Editing a nanobody against a Planctomycetota STAS domain protein

The target is a STAS domain-containing protein from Planctomycetota, and the sequence used may be just one domain of it. The site is a mostly helical surface with adjoining loops, mixing hydrophobic side chains with polar and charged ones.

Target sequence: MGIRLFSEDILMIDLPPQPQQSDEFETLNTMLGDTVDCDVVMNFSSVEMLTSESICGLLILAKLLGGAGHELVLCGLPPAINDIFVRTGLLSVFTFADTQAEALARVQGDEVSCTGA

Starting nanobody (VHH, 122 residues): QVQLQESGGGLVQAGGSLRLSCAASGNIDSIKLMGWYRQAPGKEREFVAGIMRSGVTFYADSVKGRFTISRDNAKNTVYLQMNSLKPEDTAVYYCAVFVDSELGPEGFLEYWGQGTQVTVSS

Here is the predicted structure of the unmutated complex.
Amino acid sequence: MGIRLFSEDILMIDLPPQPQQSDEFETLNTMLGDTVDCDVVMNFSSVEMLTSESICGLLILAKLLGGAGHELVLCGLPPAINDIFVRTGLLSVFTFADTQAEALARVQGDEVSCTGA
Amino acid sequence: QVQLQESGGGLVQAGGSLRLSCAASGNIDSIKLMGWYRQAPGKEREFVAGIMRSGVTFYADSVKGRFTISRDNAKNTVYLQMNSLKPEDTAVYYCAVFVDSELGPEGFLEYWGQGTQVTVSS
Repeated sequence: MGIRLFSEDILMIDLPPQPQQSDEFETLNTMLGDTVDCDVVMNFSSVEMLTSESICGLLILAKLLGGAGHELVLCGLPPAINDIFVRTGLLSVFTFADTQAEALARVQGDEVSCTGA
Repeated sequence: QVQLQESGGGLVQAGGSLRLSCAASGNIDSIKLMGWYRQAPGKEREFVAGIMRSGVTFYADSVKGRFTISRDNAKNTVYLQMNSLKPEDTAVYYCAVFVDSELGPEGFLEYWGQGTQVTVSS
């Protein structure tokens, strides 16, 4: 329910609240593990809690996408969740946008793939 | 409940190498992620390298190809091998661990070492 295609080249993800986050990351890794051909925008607006396991899932996803030449943009972070990235020193590791619309604009503007349509 | 002991910092000339160590003790079974961070004077603390319990590693772009993080599970110790050091690598290097806990904000606690100074002279 939280994963949808915005276009052929962009996957939109609404990250669920805990405890469903681990299952969501596992699903994503399975879906993307063989062929990574899209950028990902991940919306945190429903997230109340972010565990170390969820942070690891994000790092794995970012590594997978980056290795394939694709971008991960995190958006809609509530202030308390943003503070986790500040406290862990991981703000520079990920790409952020304030809103889903801004995240989409960033991904569409930074997309240099061969997609002509 | 987690104690971290850092070692291996020092003064080294540009192009040289250092190996940092971080030994973890206490309630170590809850640790999912260990990492190295650094803070230069007047700058924000930045991520350097991390290693998950599974052995998966990840690095900041500024250190890829020069630094290698590894772990020794028997000693509960994480290492940062730093090669081809540059003056801009000069900073206090911190080891950190991250654990899930209902006692922390948003179910999350971090533990930090005291830091070890790395100084790279030109």

None of these binders has been made or tested; structures and outcomes alike are computed. Numbering runs sequentially along each chain and follows no antibody scheme.

At the start, CDR1 meets target S52, E53 and C56, while CDR2 lies along target C56, L59, I60 and K63. CDR3 reaches from target T51 and I55 across to I84, R87 and T88, and framework Y37 and F47 cover target T88, G89, L90 and V93. Each variant is built on the best design so far, called the parent sequence.

1. The F98L variant has predicted binding on par with that of the parent sequence. In CDR3, phenylalanine rests against target T88, whereas leucine meets target I55, and binder D100 loses contact with target T51. This looks like an even trade of packing, and the edit is not kept.

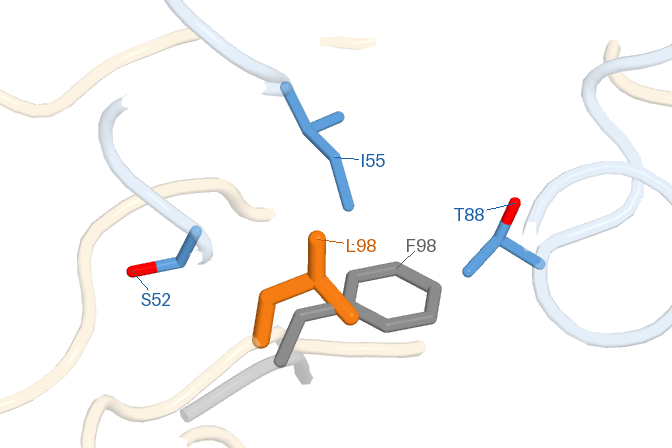
F98L near target S52, I55 and T88, with the old side chain in gray, the new one in orange and target residues in blue. Only one of the repeated predictions is pictured each time, with dashes for its possible hydrogen bonds; the discussion ignores those that don't recur across predictions.

2. With M52I, predicted binding goes up. Both side chains at this CDR2 position touch target C56 and I60, and binder V56 now reaches target K63. The branched, less flexible isoleucine may hold the same patch at a smaller cost in lost motion. M52I joins the parent sequence.

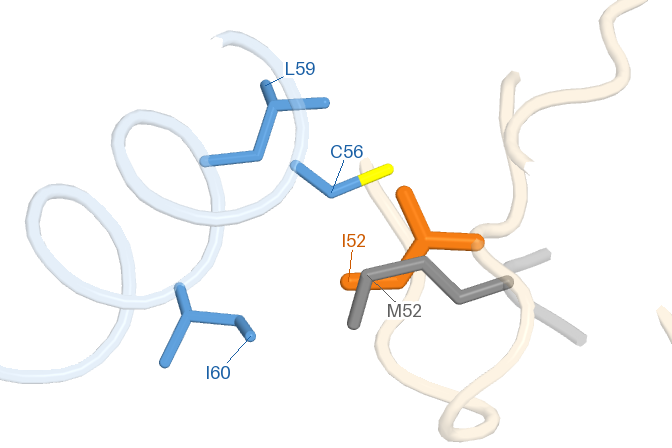
M52I beside target C56, L59 and I60.

3. Versus the parent sequence, the variant with K32T and V56Q is predicted to be the stronger binder. In CDR1, threonine swaps lysine's salt bridge with target E53 for a hydrogen bond to target S52. In CDR2, glutamine gives up valine's contact with target K63 and only grazes I60. Meanwhile binder F58 spreads onto target I60 and K63, and binder L33 gains target C56. The added packing may outweigh the lost salt bridge, though neither edit can be credited alone. Both carry forward.

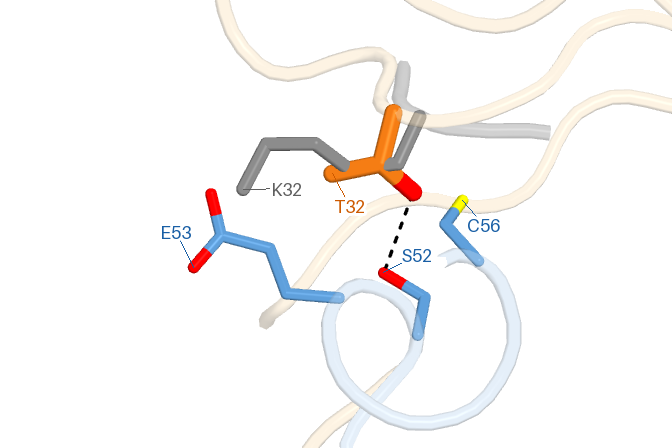
K32T beside target S52, E53 and C56.

4. Here's the takeaway for I52V, R53Y, T57S and F98Y: predicted binding deteriorates. Binder position 53, in CDR2, trades a salt bridge with target E53 for contact with target C56. The other edited positions keep their partners, and binder L33 gains target L59. The lost charge pair could matter, but this variant cannot separate the edits, and all are dropped.

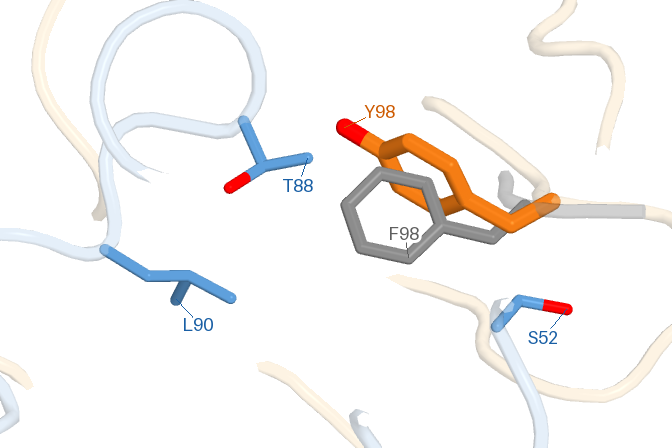
F98Y near target S52, T88 and L90.

5. For F98Y alone, modelled binding is diminished. The ring still lies against target T88, but binder L33 moves from target C56 to L59, and binder E110 loses its packing against target R87. The added hydroxyl may be awkward in these largely nonpolar surroundings, and could account for some of the previous result. The parent sequence stands.

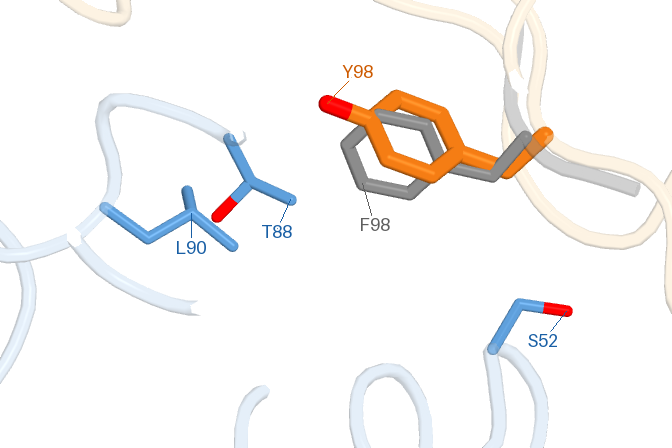
The single edit F98Y with target S52, T88 and L90.

6. The G107Y variant has predicted binding weaker than that of the parent sequence. This CDR3 glycine brushes target M49 and T51, while tyrosine finds no lasting partner. Binder L33 loses target C56, although binder D100 also escapes the like charge of target E53. Glycine's small size or backbone freedom may suit the loop, and it stays.

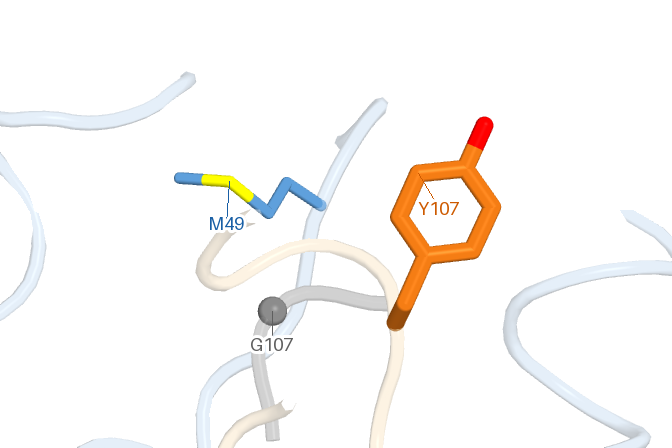
G107Y near target M49.

7. With F58L, predicted binding goes down. The CDR2 phenylalanine spans target L59, I60 and K63, but leucine reaches only L59. A broad ring probably covers this stretch of helix more fully, so F58 is retained.

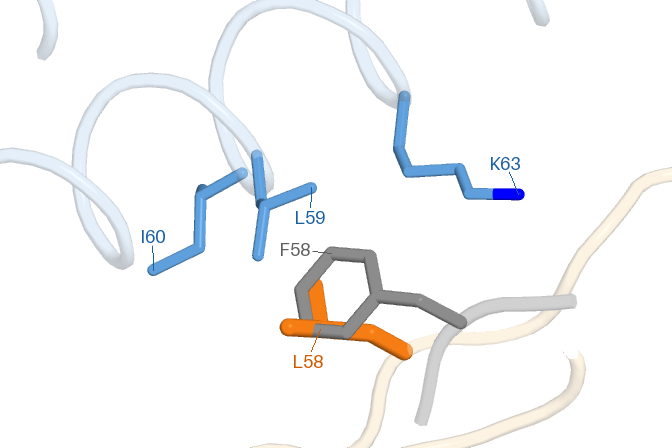
F58L against target L59, I60 and K63.

8. Versus the parent sequence, the variant with F58L and D100F is expected to be the weaker binder. Leucine again reaches only target L59. In CDR3, F100 replaces aspartate's hydrogen bonds to target S52, and its closeness to the negative E53, with packing against target T51, S52, I55 and I84. The pose shifts: binder L33 and Q56 find new partners, while framework Y37 and F47 lose target G89 and L90, respectively. The gains apparently fall short of the losses, and neither edit is kept.

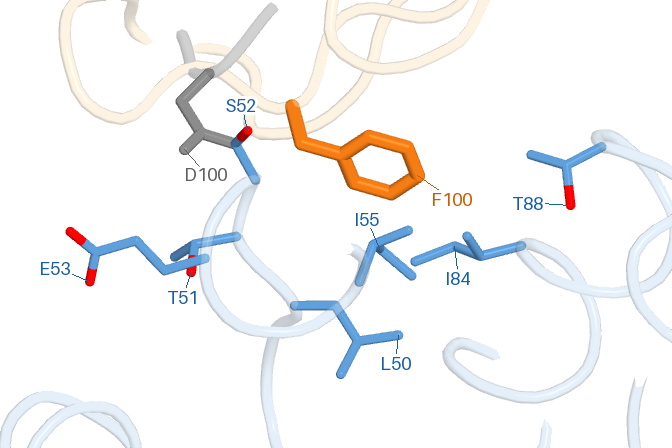
D100F among target T51, S52, E53, I55 and I84.

9. The takeaway for T57Y with F58N is that predicted binding deteriorates sharply. Binder position 57 loses its backbone hydrogen bond to target K63, and asparagine, in place of the well-packed ring, merely skims target L59 and V93. Binder I52, F108 and E110 also shed contacts, though binder E106 gains a backbone hydrogen bond with target L50. CDR2 seems to lose its hold on the helix, and the pair is discarded.

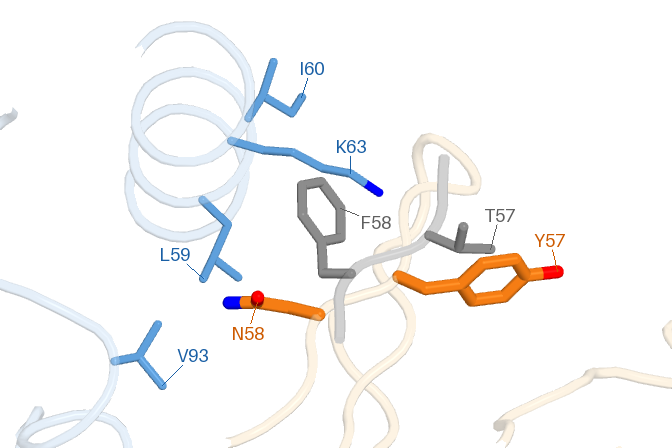
F58N and T57Y with target L59, I60, K63 and V93.

10. For I52T, V99L, G107D and F108W together, modelled binding is diminished. Threonine keeps target C56 but loses I60. In CDR3, tryptophan covers the same residues as phenylalanine, and D107 has no stable partner. Binder L99 gains a backbone hydrogen bond to target S52 as binder D100 loses its bonds there. Reduced hydrophobic cover from CDR2 is one possible cause, despite new contacts elsewhere. None of these edits is kept.

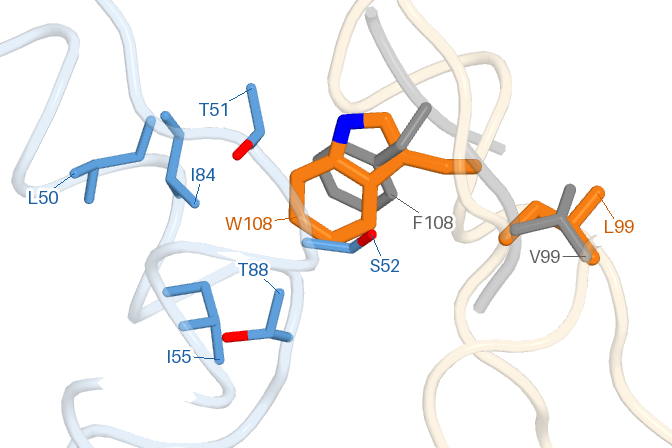
F108W and V99L near target T51, S52, I55, I84 and T88, with the old binder laid onto the new pose.

11. The variant with I28T, F98L, S101T and F108N has predicted binding stronger than that of the parent sequence. Binder F108 covers target T51, S52, I55, I84 and T88, yet N108 makes no lasting contact, and neither do binder positions 28 and 101, before or after. The pose shifts, with binder L98 touching target I55 as well as T88, and the binder's V99 backbone and L109 engaging target S52. CDR3 may settle better this way, but the contacts alone don't explain the gain. All four edits carry forward.

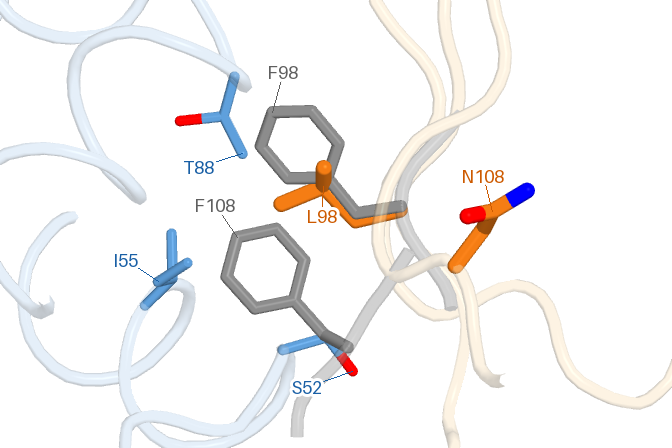
F108N and F98L near target S52, I55 and T88, with the old binder laid onto the new pose.

12. With L98E and V99I, predicted binding goes down steeply. In the parent sequence, L98 sits against target I55 and T88, and the V99 backbone bonds to target S52. The variant cannot be placed reliably, so its contacts are unknown. Burying a charge beside target I55 is a plausible problem, and both edits are dropped.

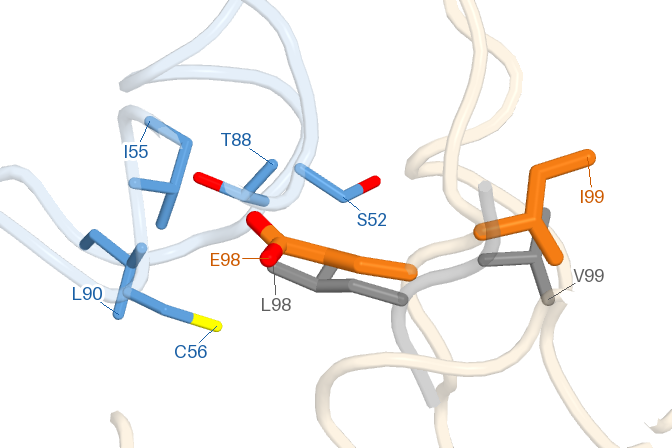
L98E and V99I with target S52, I55, C56, T88 and L90.

13. Versus the parent sequence, the variant with T32L, I52L, Q56V and L98F is predicted to be a far weaker binder. The edits remove the threonine that hydrogen-bonds to target S52 and reshape side chains facing target I55, C56, I60 and T88. No dependable pose emerges to show which change matters, and the parent sequence stands.

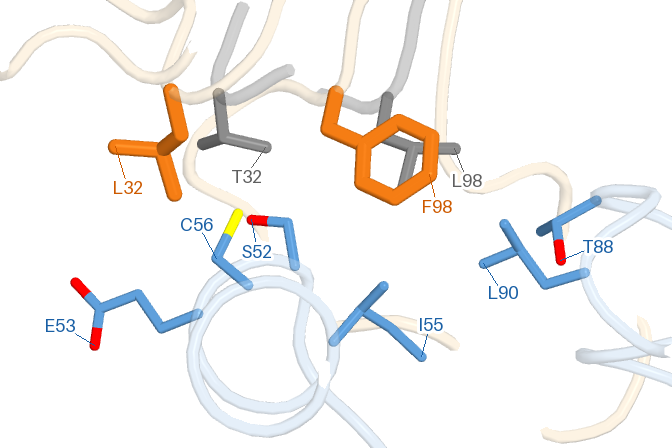
L98F and T32L near target S52, E53, I55, C56 and T88.

14. Here's the takeaway for L98F alone: predicted binding deteriorates. Phenylalanine keeps target I55 and T88 and even adds L90, so lost contacts are not the explanation. The two side chains tie in variant 1, which suggests that the preference for leucine depends on the edits adopted since. L98 stays.

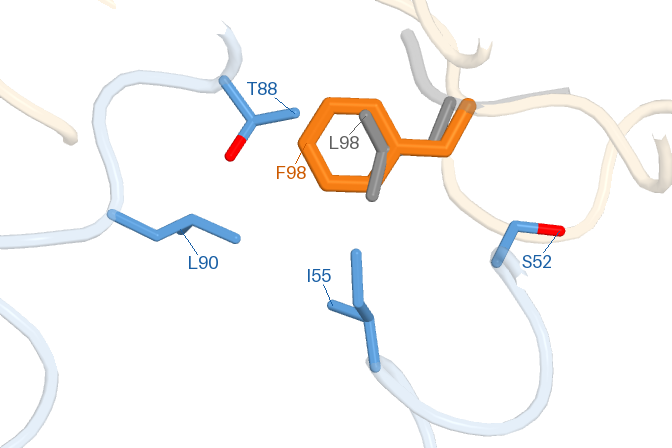
L98F among target S52, I55, T88 and L90.

15. For L109M, modelled binding is enhanced. Leucine at this CDR3 position touches only target S52, while methionine reaches target T51, S52, I55 and T88. Its longer, unbranched chain appears to fill much of the surface once covered by binder F108. The edit joins the parent sequence.

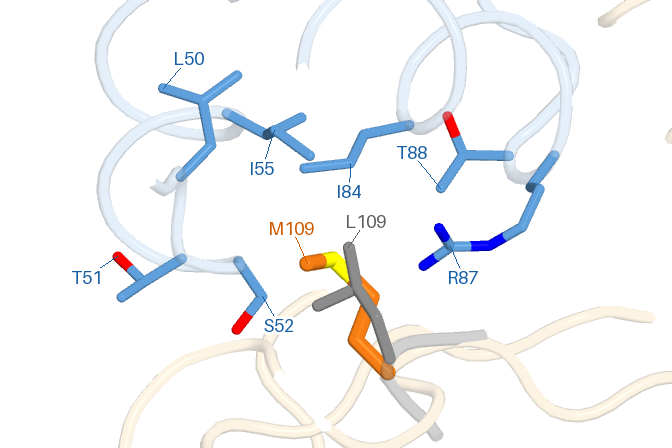
L109M among target T51, S52, I55, I84 and T88.

16. The variant with F58V and E110R has predicted binding far weaker than that of the parent sequence. Valine holds target L59 but loses I60 and K63. In CDR3, arginine forfeits the salt bridge to target R87, instead bonding to its backbone and touching T88. Binder M109 also loses target T51, S52 and I55. Both loops probably suffer, despite a salt bridge gained between binder R53 and target E53. Neither edit is kept.

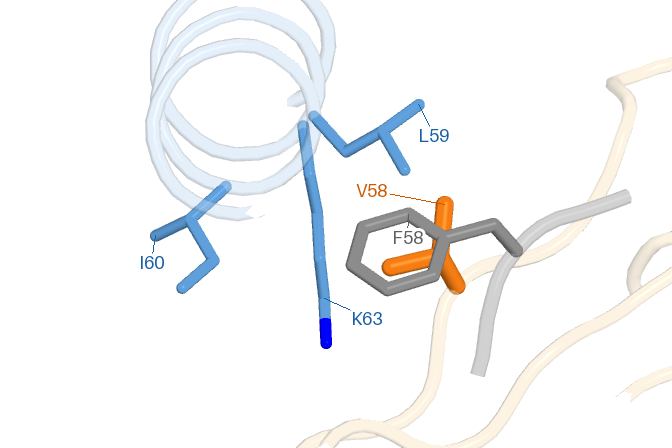
F58V against target L59, I60 and K63.

17. With T32F, predicted binding stays about the same. The ring exchanges threonine's hydrogen bond to target S52 for wider packing across target S52, I55 and C56. Binder L33, L98 and V99 lose contacts with those same residues, while binder F47, Q56 and D100 make gains. Phenylalanine seems largely to take over its neighbours' work, and T32 stays.

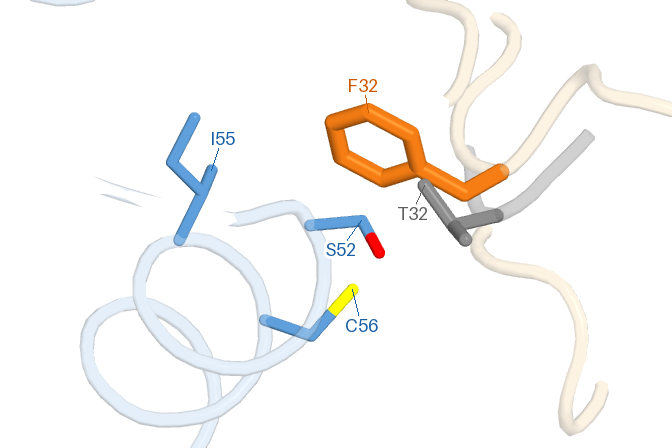
T32F beside target S52, I55 and C56.

18. Versus the parent sequence, the variant with L33A, L98M, D100Y and M109L is expected to be a much weaker binder. It trims the side chain on target C56, alters both that meet target I55 and T88, and adds a ring where aspartate grazes target S52 and E53. Undoing L109M may contribute, but without a trustworthy pose the cause stays open. The edits are discarded.

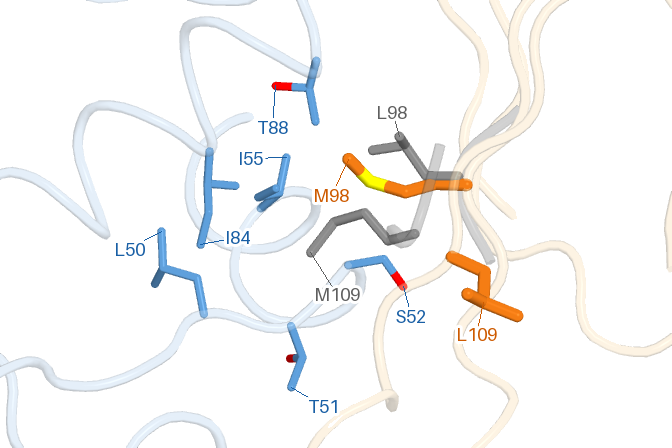
L98M and M109L near target T51, S52, I55 and T88, with the variant laid onto the earlier design's pose.

The best design overall is variant 15, carrying I28T, K32T, M52I, V56Q, F98L, S101T, F108N and L109M. It is predicted to bind far better than the start, and its interface is modelled with confidence.

Final sequence: QVQLQESGGGLVQAGGSLRLSCAASGNTDSITLMGWYRQAPGKEREFVAGIIRSGQTFYADSVKGRFTISRDNAKNTVYLQMNSLKPEDTAVYYCAVLVDTELGPEGNMEYWGQGTQVTVSS

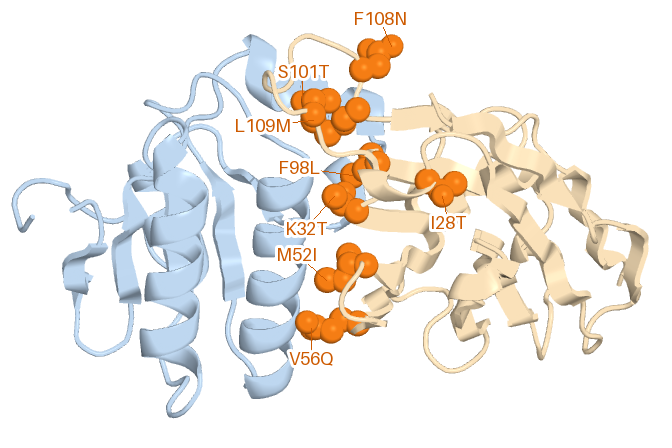
The whole final complex, with the target in pale blue, the binder in pale orange and side chains that differ from the start as orange spheres.

So what does this target want? Along the helix bearing target C56, L59, I60 and K63, the predictions favor hydrophobic cover from CDR2: isoleucine at binder position 52 and phenylalanine at 58, alongside the T57 backbone hydrogen bond and L33 from CDR1. Around target I55 and T88, they favor nonaromatic hydrophobic side chains in the final pose, namely binder L98 and M109. Binder T32 and the V99 backbone hydrogen-bond to target S52, although phenylalanine does about as well at position 32. Acidic binder E110 pairs with target R87. Framework Y37, F47 and W112, never edited, complete the interface from target T88 to V93.

The predictions argue against a smaller side chain at binder position 58, tyrosine at 98 or 107, and a return to phenylalanine at 98 once CDR3 has resettled. A negative charge at binder position 98 and a positive one at 110 also look risky, though each appears only alongside another edit.